Fitting a nanobody to a helix and strand site on a phage protein

The site on this phage protein poses a mixed chemical problem. Helical and strand residues present greasy side chains that water solvates poorly, yet among them sit charged groups and backbone amides that need partners if the water is displaced. A binder has to cover the first kind without stranding the second.

The binder here is a 123-residue nanobody. Every structure and effect described is a prediction, and none comes from a binding experiment.

Target sequence: MVGISMRDTERNILNIFKTLFDEYTLSNQRALLEIERNHHGYLSINFLHYHDSYKTNNKLVQIHEINPDIHERIKNLIIEVLRGHRKIKKGA

Starting nanobody: QLQLVESGGGLVQAGGSLRLSCTASGFFLLMGWFRQGPGKEREFVASIIVFVGFTYYADSVKGRFTISRDNAKNTLYLQMNSLKSEDTAVYYCAASEYVRLLEAYKASHYQYWGKGTRVTVSS

Computed backbone of the complex, before any changes:
Amino acid sequence: MVGISMRDTERNILNIFKTLFDEYTLSNQRALLEIERNHHGYLSINFLHYHDSYKTNNKLVQIHEINPDIHERIKNLIIEVLRGHRKIKKGA
Amino acid sequence: QLQLVESGGGLVQAGGSLRLSCTASGFFLLMGWFRQGPGKEREFVASIIVFVGFTYYADSVKGRFTISRDNAKNTLYLQMNSLKSEDTAVYYCAASEYVRLLEAYKASHYQYWGKGTRVTVSS
Repeated sequence: MVGISMRDTERNILNIFKTLFDEYTLSNQRALLEIERNHHGYLSINFLHYHDSYKTNNKLVQIHEINPDIHERIKNLIIEVLRGHRKIKKGA
Repeated sequence: QLQLVESGGGLVQAGGSLRLSCTASGFFLLMGWFRQGPGKEREFVASIIVFVGFTYYADSVKGRFTISRDNAKNTLYLQMNSLKSEDTAVYYCAASEYVRLLEAYKASHYQYWGKGTRVTVSS
């Protein structure tokens, strides 16, 4: 390894973002996909889905690096939403 | 403190080539190049989403410039071929700790900026 060291959870979130980015570019859903690094250096993926059936016309789903137990489940949820197969459940 | 350091600028004849480099002191999620010509506003040149590898180019440089990144060296490159006098500018490396897909062309999306490297294209 030459250069900068990376946490396993950081690498996992980046791999998830790459997968979601590919799905996002193929999707016809109204959505925003974003990844950010907070002031402690941890990553979060933000996904905002727009649909008129939501009370506020949108729902936010996040994947935080520091919550690895839910990474795969939430990744799969976002993929299904981008493919038009489901909507985000009430829970915000 | 996070820093971006550009190098590789200089004087080149029209039709020539230059390769710009930008070495970063931290991990960024989006990196790019902007330029400011004499009497002009700073304008977008190219950007790359780090680790995903997806690239964006201004129409004025497509086919002539190539953005790339060496992740191991944390270094961003801009290969500039078929240079024209209108490419004369100070070139700035820019970076962001977030990626919002519709905003990558905008200078306001980038939080970190290098001091710039001057490129002069003579006819």

Residues are numbered sequentially along each chain, not by an antibody scheme. At the start, the nanobody's first binding loop, CDR1, reaches the target's strands and N-terminal region. CDR2 lies against the helical face, and CDR3 runs along a strand, pairing with its backbone. A script makes each mutant from the best design so far, called the template.

Mutant 1. Two CDR3 residues change, Tyr98 to Pro and Leu101 to Ile. Tyr98 rests against the target's Glu36, and Leu101 sits among its Phe21, Tyr24 and Leu33. The pair is expected to hurt, so the starting design remains the template. The mutant cannot be placed reliably on the target. Proline may distort a stretch that pairs with the target's backbone, but the two changes are not tested separately.

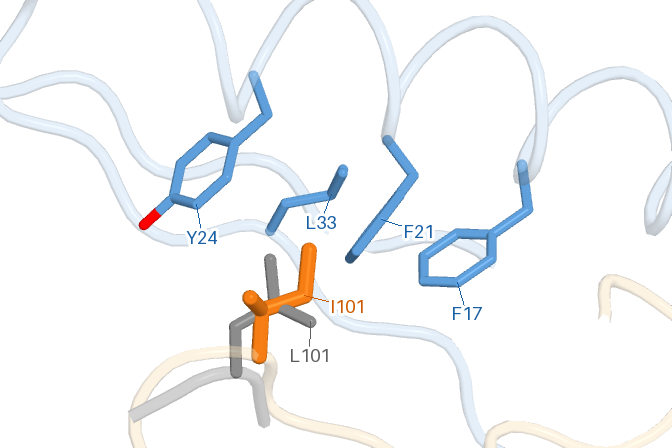
Leu101 to Ile, with the old side chain in gray, the new one in orange, and the target's Phe17, Phe21, Tyr24 and Leu33 in blue. Only one of the repeated predictions is pictured each time, with dashes for its possible hydrogen bonds; some don't hold up in repeat predictions, and the text doesn't count them.

Mutant 2. The change is Glu97 to Gln, at a CDR3 residue whose backbone hydrogen bonds to that of the target's Arg37. This is expected to help, and Gln97 joins the template. The backbone bond survives, and the glutamine adds packing and further hydrogen bonding with Arg37. Glutamate might seem the natural partner for arginine, but it forms no salt bridge here, and the neutral amide probably settles against the target more easily. Nearby, the binder's Tyr98 gains a hydrogen bond and packing with the target's Glu34.

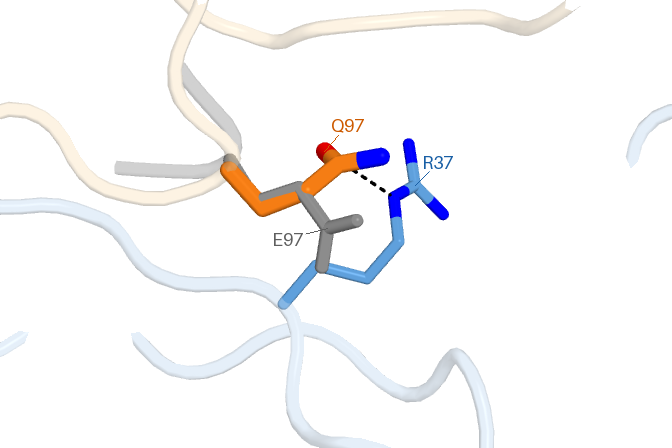
Glu97 to Gln, beside the target's Arg37.

Mutant 3. Leu29 to Gly in CDR1 comes with Phe51 to Met in CDR2. Leu29 covers the target's Ile35, Glu36 and Leu43, while Phe51 meets its Met6 and Leu14. Together they are expected to hurt badly, and neither is kept. No dependable binding arrangement emerges. Removing a side chain and trading a ring for a flexible chain plausibly loosens the nonpolar packing of both loops.

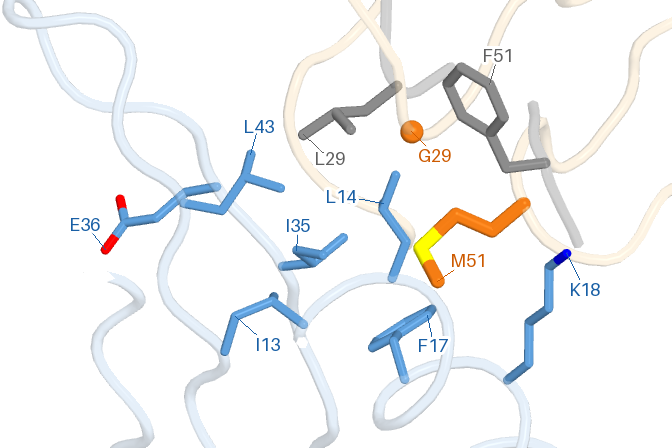
Phe51 to Met and Leu29 to Gly, with target residues including Leu14, Phe17, Ile35 and Leu43.

Mutant 4. This one combines Val52 to Leu with Tyr98 to Arg. In the template, Val52 touches the target's Phe17, Lys18 and Phe21, and Tyr98 both packs and hydrogen bonds with its Glu34. The combination is expected to help greatly, and both changes carry forward. Arg98 forms a salt bridge with Glu34 and lies against Glu34 and Glu36. Leu52 keeps Lys18 and Phe21, while the binder's Phe51 leaves the target's Met6 and picks up Phe17 and Ile35. Charge pairing on the acidic strand and a better seated CDR2 may both contribute.

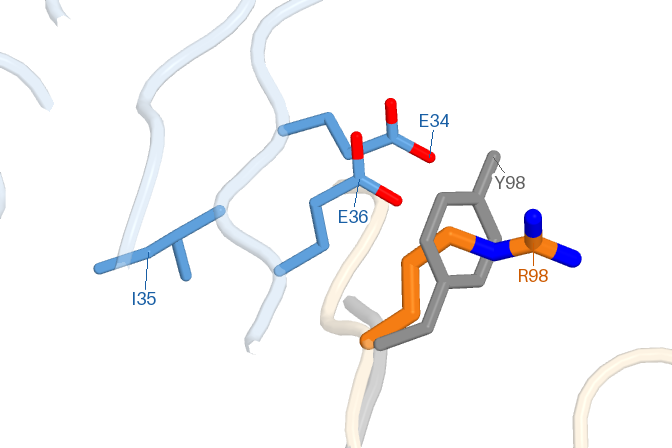
Tyr98 to Arg, next to the target's Glu34, Ile35 and Glu36.

Mutant 5. Tyr105 to Gly removes a CDR3 ring that has no lasting contact with the target. It is expected to make little difference, and the template stands. Glycine makes no steady contact either, which suggests the interface does not depend on this side chain.

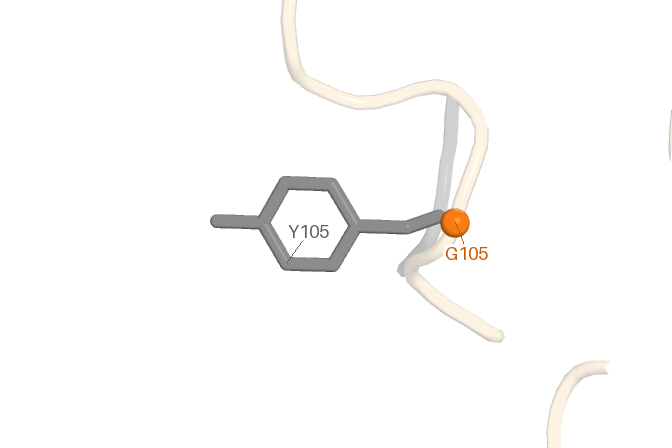
Tyr105 to Gly, with no target residue near enough to draw.

Mutant 6. Leu29 to Gln puts an amide where leucine meets the target's Ile35, Glu36 and Leu43. The change is expected to hurt severely, so leucine stays. The modelled complex becomes too uncertain to read contacts from. A likely reason is that Ile35 and Leu43 offer a polar side chain nothing to replace the water it would shed.

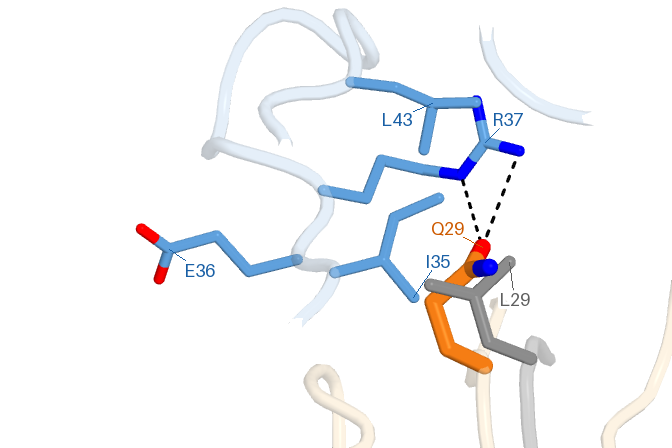
Leu29 to Gln, among the target's Ile35, Glu36, Arg37 and Leu43.

Mutant 7. Ser96 to Ala removes a hydroxyl at the base of CDR3, where serine has no stable hold on the target. The expected effect is about neutral, and the template keeps serine. Alanine also stays off the interface. The binder's Arg98 loses its packing and salt bridge with the target's Glu34, a hint that this particular bridge is dispensable.

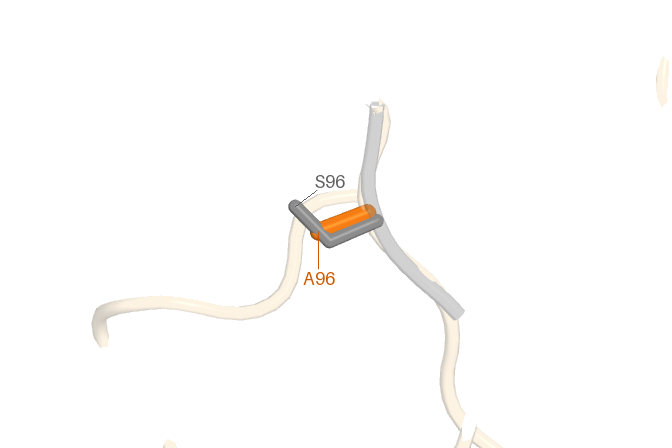
Ser96 to Ala, with no target residue within drawing range.

Mutant 8. Leu52 to Gln alters the CDR2 residue lying on the target's Lys18 and Phe21. It is expected to hurt and is dropped. Gln52 retains only Phe21, and the binder's Leu101 loses touch with the target's Phe17. Lysine has a long hydrocarbon stem beneath its charge, and leucine probably suits that stem better than an amide does.

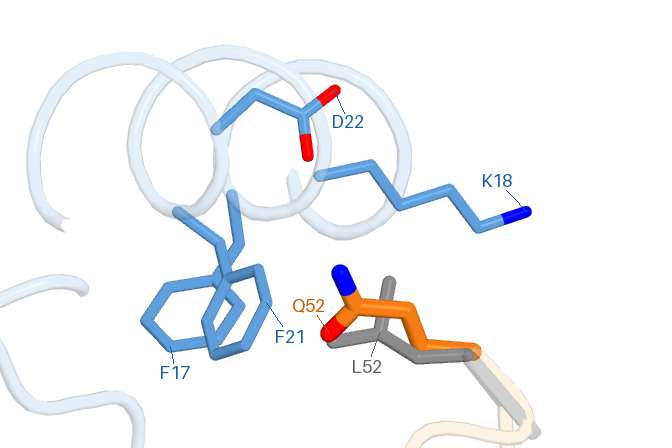
Leu52 to Gln, facing the target's Phe17, Lys18, Phe21 and Asp22.

Mutant 9. Leu101 to Val shortens a residue that sits among the target's Phe17, Phe21, Tyr24 and Leu33 and shares a backbone hydrogen bond with Leu33. The shorter side chain is expected to help, and this mutant becomes the template. Valine keeps all those contacts, while the binder's Arg100 stops packing against the target's Glu34, so the contacts do not explain the gain. Valine's liking for extended backbone may matter, although isoleucine shares it and fares poorly alongside Pro98 in mutant 1.

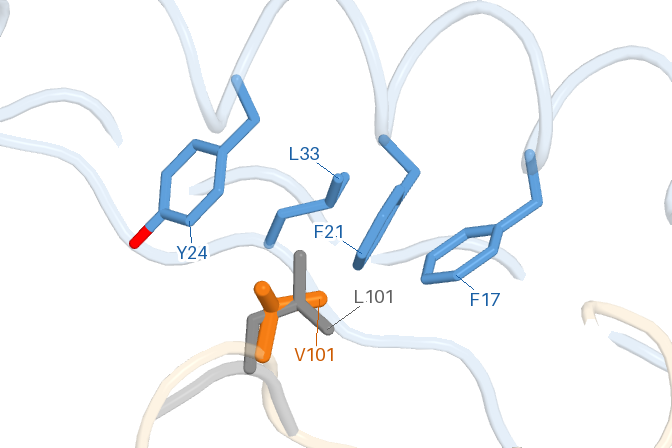
Leu101 to Val, surrounded by the target's Phe17, Phe21, Tyr24 and Leu33.

Mutant 10. Phe54 to Val in CDR2 is paired with Ala104 to Val in CDR3. Phe54 leans on the target's Phe21, and Ala104 has no regular partner. The pair is expected neither to help nor to hurt, leaving the template as it is. Val54 still reaches Phe21, and Val104 finds no steady contact. The binder's Phe51 and Val101 lose the target's Lys18 and Phe17, respectively, at no evident cost.

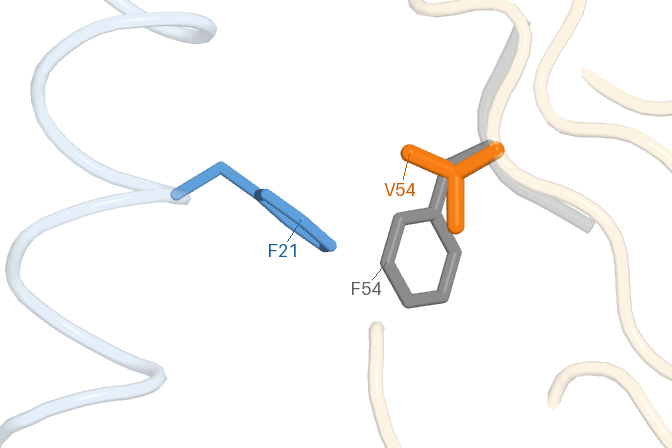
Phe54 to Val, beside the target's Phe21.

Mutant 11. Phe54 to Val now comes with Ala107 to Gln. Phe54 touches the target's Phe21, whereas Ala107 lies off the interface in CDR3. Little change is expected, and neither is adopted. Val54 holds the Phe21 contact and Gln107 gains none, so a smaller nonpolar group seems adequate at position 54.

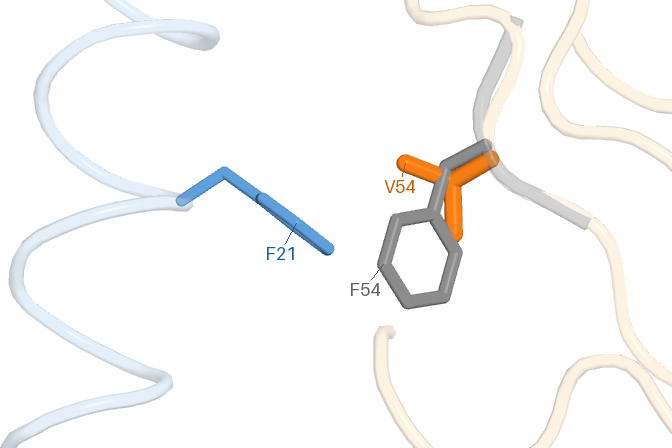
Phe54 to Val, with the target's Phe21 alongside.

Mutant 12. Two leucines become their isomer, Leu29 to Ile and Leu52 to Ile. The first contacts the target's Ile35, Glu36 and Leu43, the second its Lys18 and Phe21. These changes are expected to hurt a great deal, and both leucines remain. Ile29 keeps the old partners and adds Arg37, while Ile52 trades Phe21 for Phe17. The binder's Val99 also gains Phe17, but its Phe51 gives up the target's Phe17, Lys18 and Ile35 for Met6. Branching closer to the backbone may unseat Phe51, though neither change can be blamed alone.

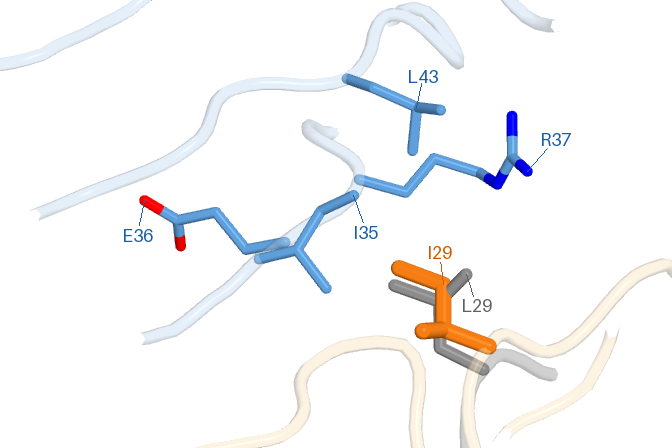
Leu29 to Ile, near the target's Ile35, Glu36, Arg37 and Leu43.

Mutant 13. Ala104 to Val is tried by itself, at a position with no persistent target contact. It is expected to hurt, so alanine is retained. Val104 makes no steady contact, the binder's Leu29 gains the target's Arg37, and its Phe51 loses Lys18. That same loss is tolerated in mutant 10, which also carries Val104, so the contacts leave this result unexplained.

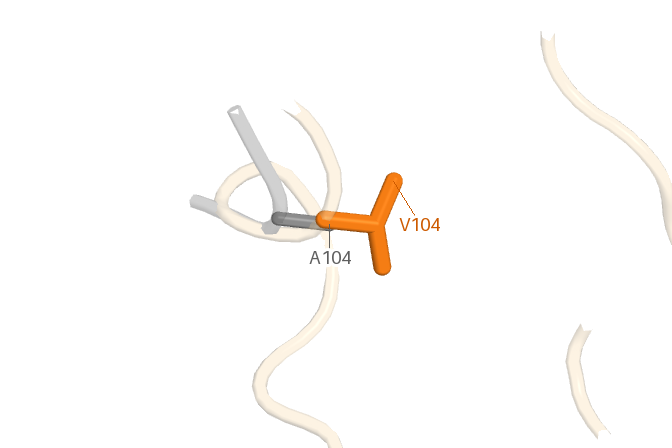
Ala104 to Val, with no target residue close enough to show.

Mutant 14. Phe54 to Val, at the contact with the target's Phe21, is combined with Ser96 to Ala, which lies off the interface. The expected result is a tie, and the template holds. Val54 meets Phe21 and Ala96 has no stable partner, in keeping with the earlier tolerance of both changes.

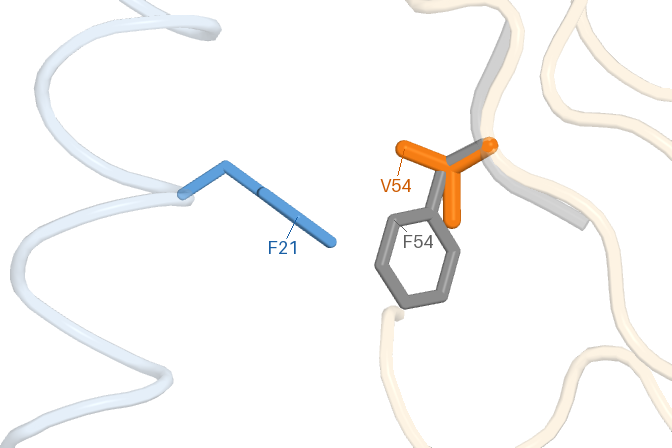
Phe54 to Val, shown against the target's Phe21.

Mutant 15. Phe54 to Val and Tyr105 to Gly remove two rings, the first resting on the target's Phe21 and the second without a steady partner. No real gain or loss is expected, and the template is unchanged. Valine preserves the Phe21 contact, glycine adds none, and the binder's Leu29 picks up the target's Arg37. Neither ring appears essential.

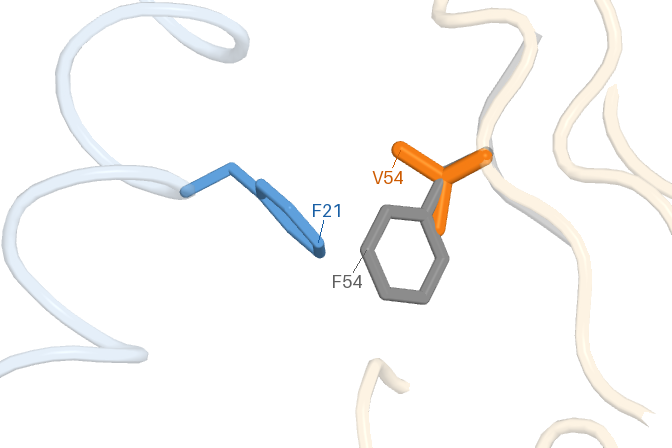
Phe54 to Val, near the target's Phe21.

Mutant 16. Phe54 to Val is made alone, again where the ring meets the target's Phe21. It is expected to leave binding about the same, so Phe54 stays. Valine touches Phe21 too, and nothing else shifts. The extra bulk of the ring apparently adds little.

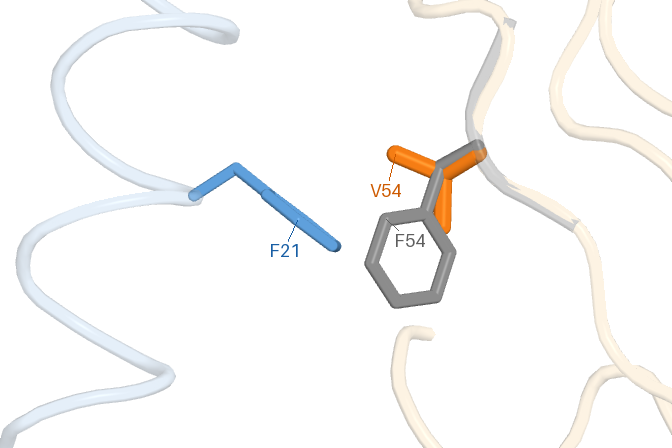
Phe54 to Val and the neighboring target residue Phe21.

Mutant 17. Phe51 to Met replaces a ring that spans the target's Leu14, Phe17, Lys18 and Ile35. This is expected to hurt, and the template keeps phenylalanine. Met51 reaches only Leu14. The binder's Leu52 also loses the target's Phe21, which the binder's Tyr56 now touches. A thin, flexible chain probably cannot bridge helix and strand as the broad ring does.

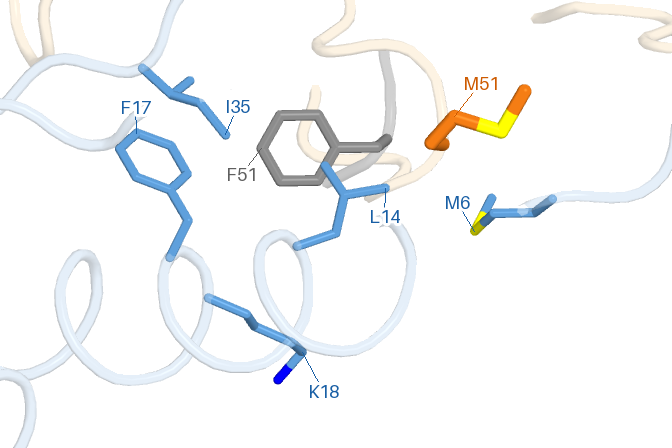
Phe51 to Met, with the target's Met6, Leu14, Phe17, Lys18 and Ile35.

The best design overall is mutant 9, which carries Val52 to Leu, Glu97 to Gln, Tyr98 to Arg and Leu101 to Val. It is predicted to be far better than the starting nanobody, and its interface is modelled with confidence.

Final nanobody: QLQLVESGGGLVQAGGSLRLSCTASGFFLLMGWFRQGPGKEREFVASIIVFLGFTYYADSVKGRFTISRDNAKNTLYLQMNSLKSEDTAVYYCAASQRVRVLEAYKASHYQYWGKGTRVTVSS

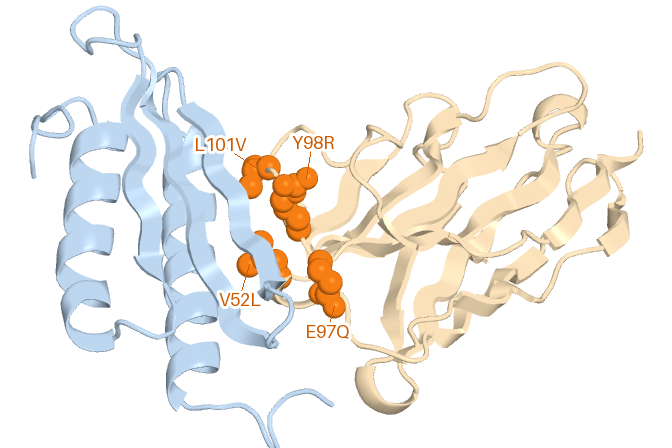
The final complex, with the target in pale blue, the binder in pale orange and the side chains that differ from the start as orange spheres.

Against this target, the predictions favor a CDR3 that pairs with the strand backbone, with binder residues 97, 99 and 101 hydrogen bonded to the target's Arg37, Ile35 and Leu33. Along that stretch they prefer glutamine to glutamate at 97, and compact valine to leucine at 101, which faces the target's aromatic cluster. The binder's Arg98 and Arg100 complement the target's Glu34, although the benefit of Arg98 is seen only together with Leu52.

Around that pairing, the predictions favor nonpolar side chains of particular shapes: the binder's Leu29 over the target's Ile35 and Leu43, its Phe51 between helix and strand, and its Leu52 on Lys18 and Phe21. Binder position 54 accepts either phenylalanine or valine, and 96, 105 and 107 tolerate the changes tried. The single changes to avoid are glutamine at 29 or 52, methionine at 51 and, less consistently, valine at 104. Also disfavored are the pairs Pro98 with Ile101, Gly29 with Met51, and Ile29 with Ile52, the last suggesting that this site needs a matching shape as well as a greasy surface.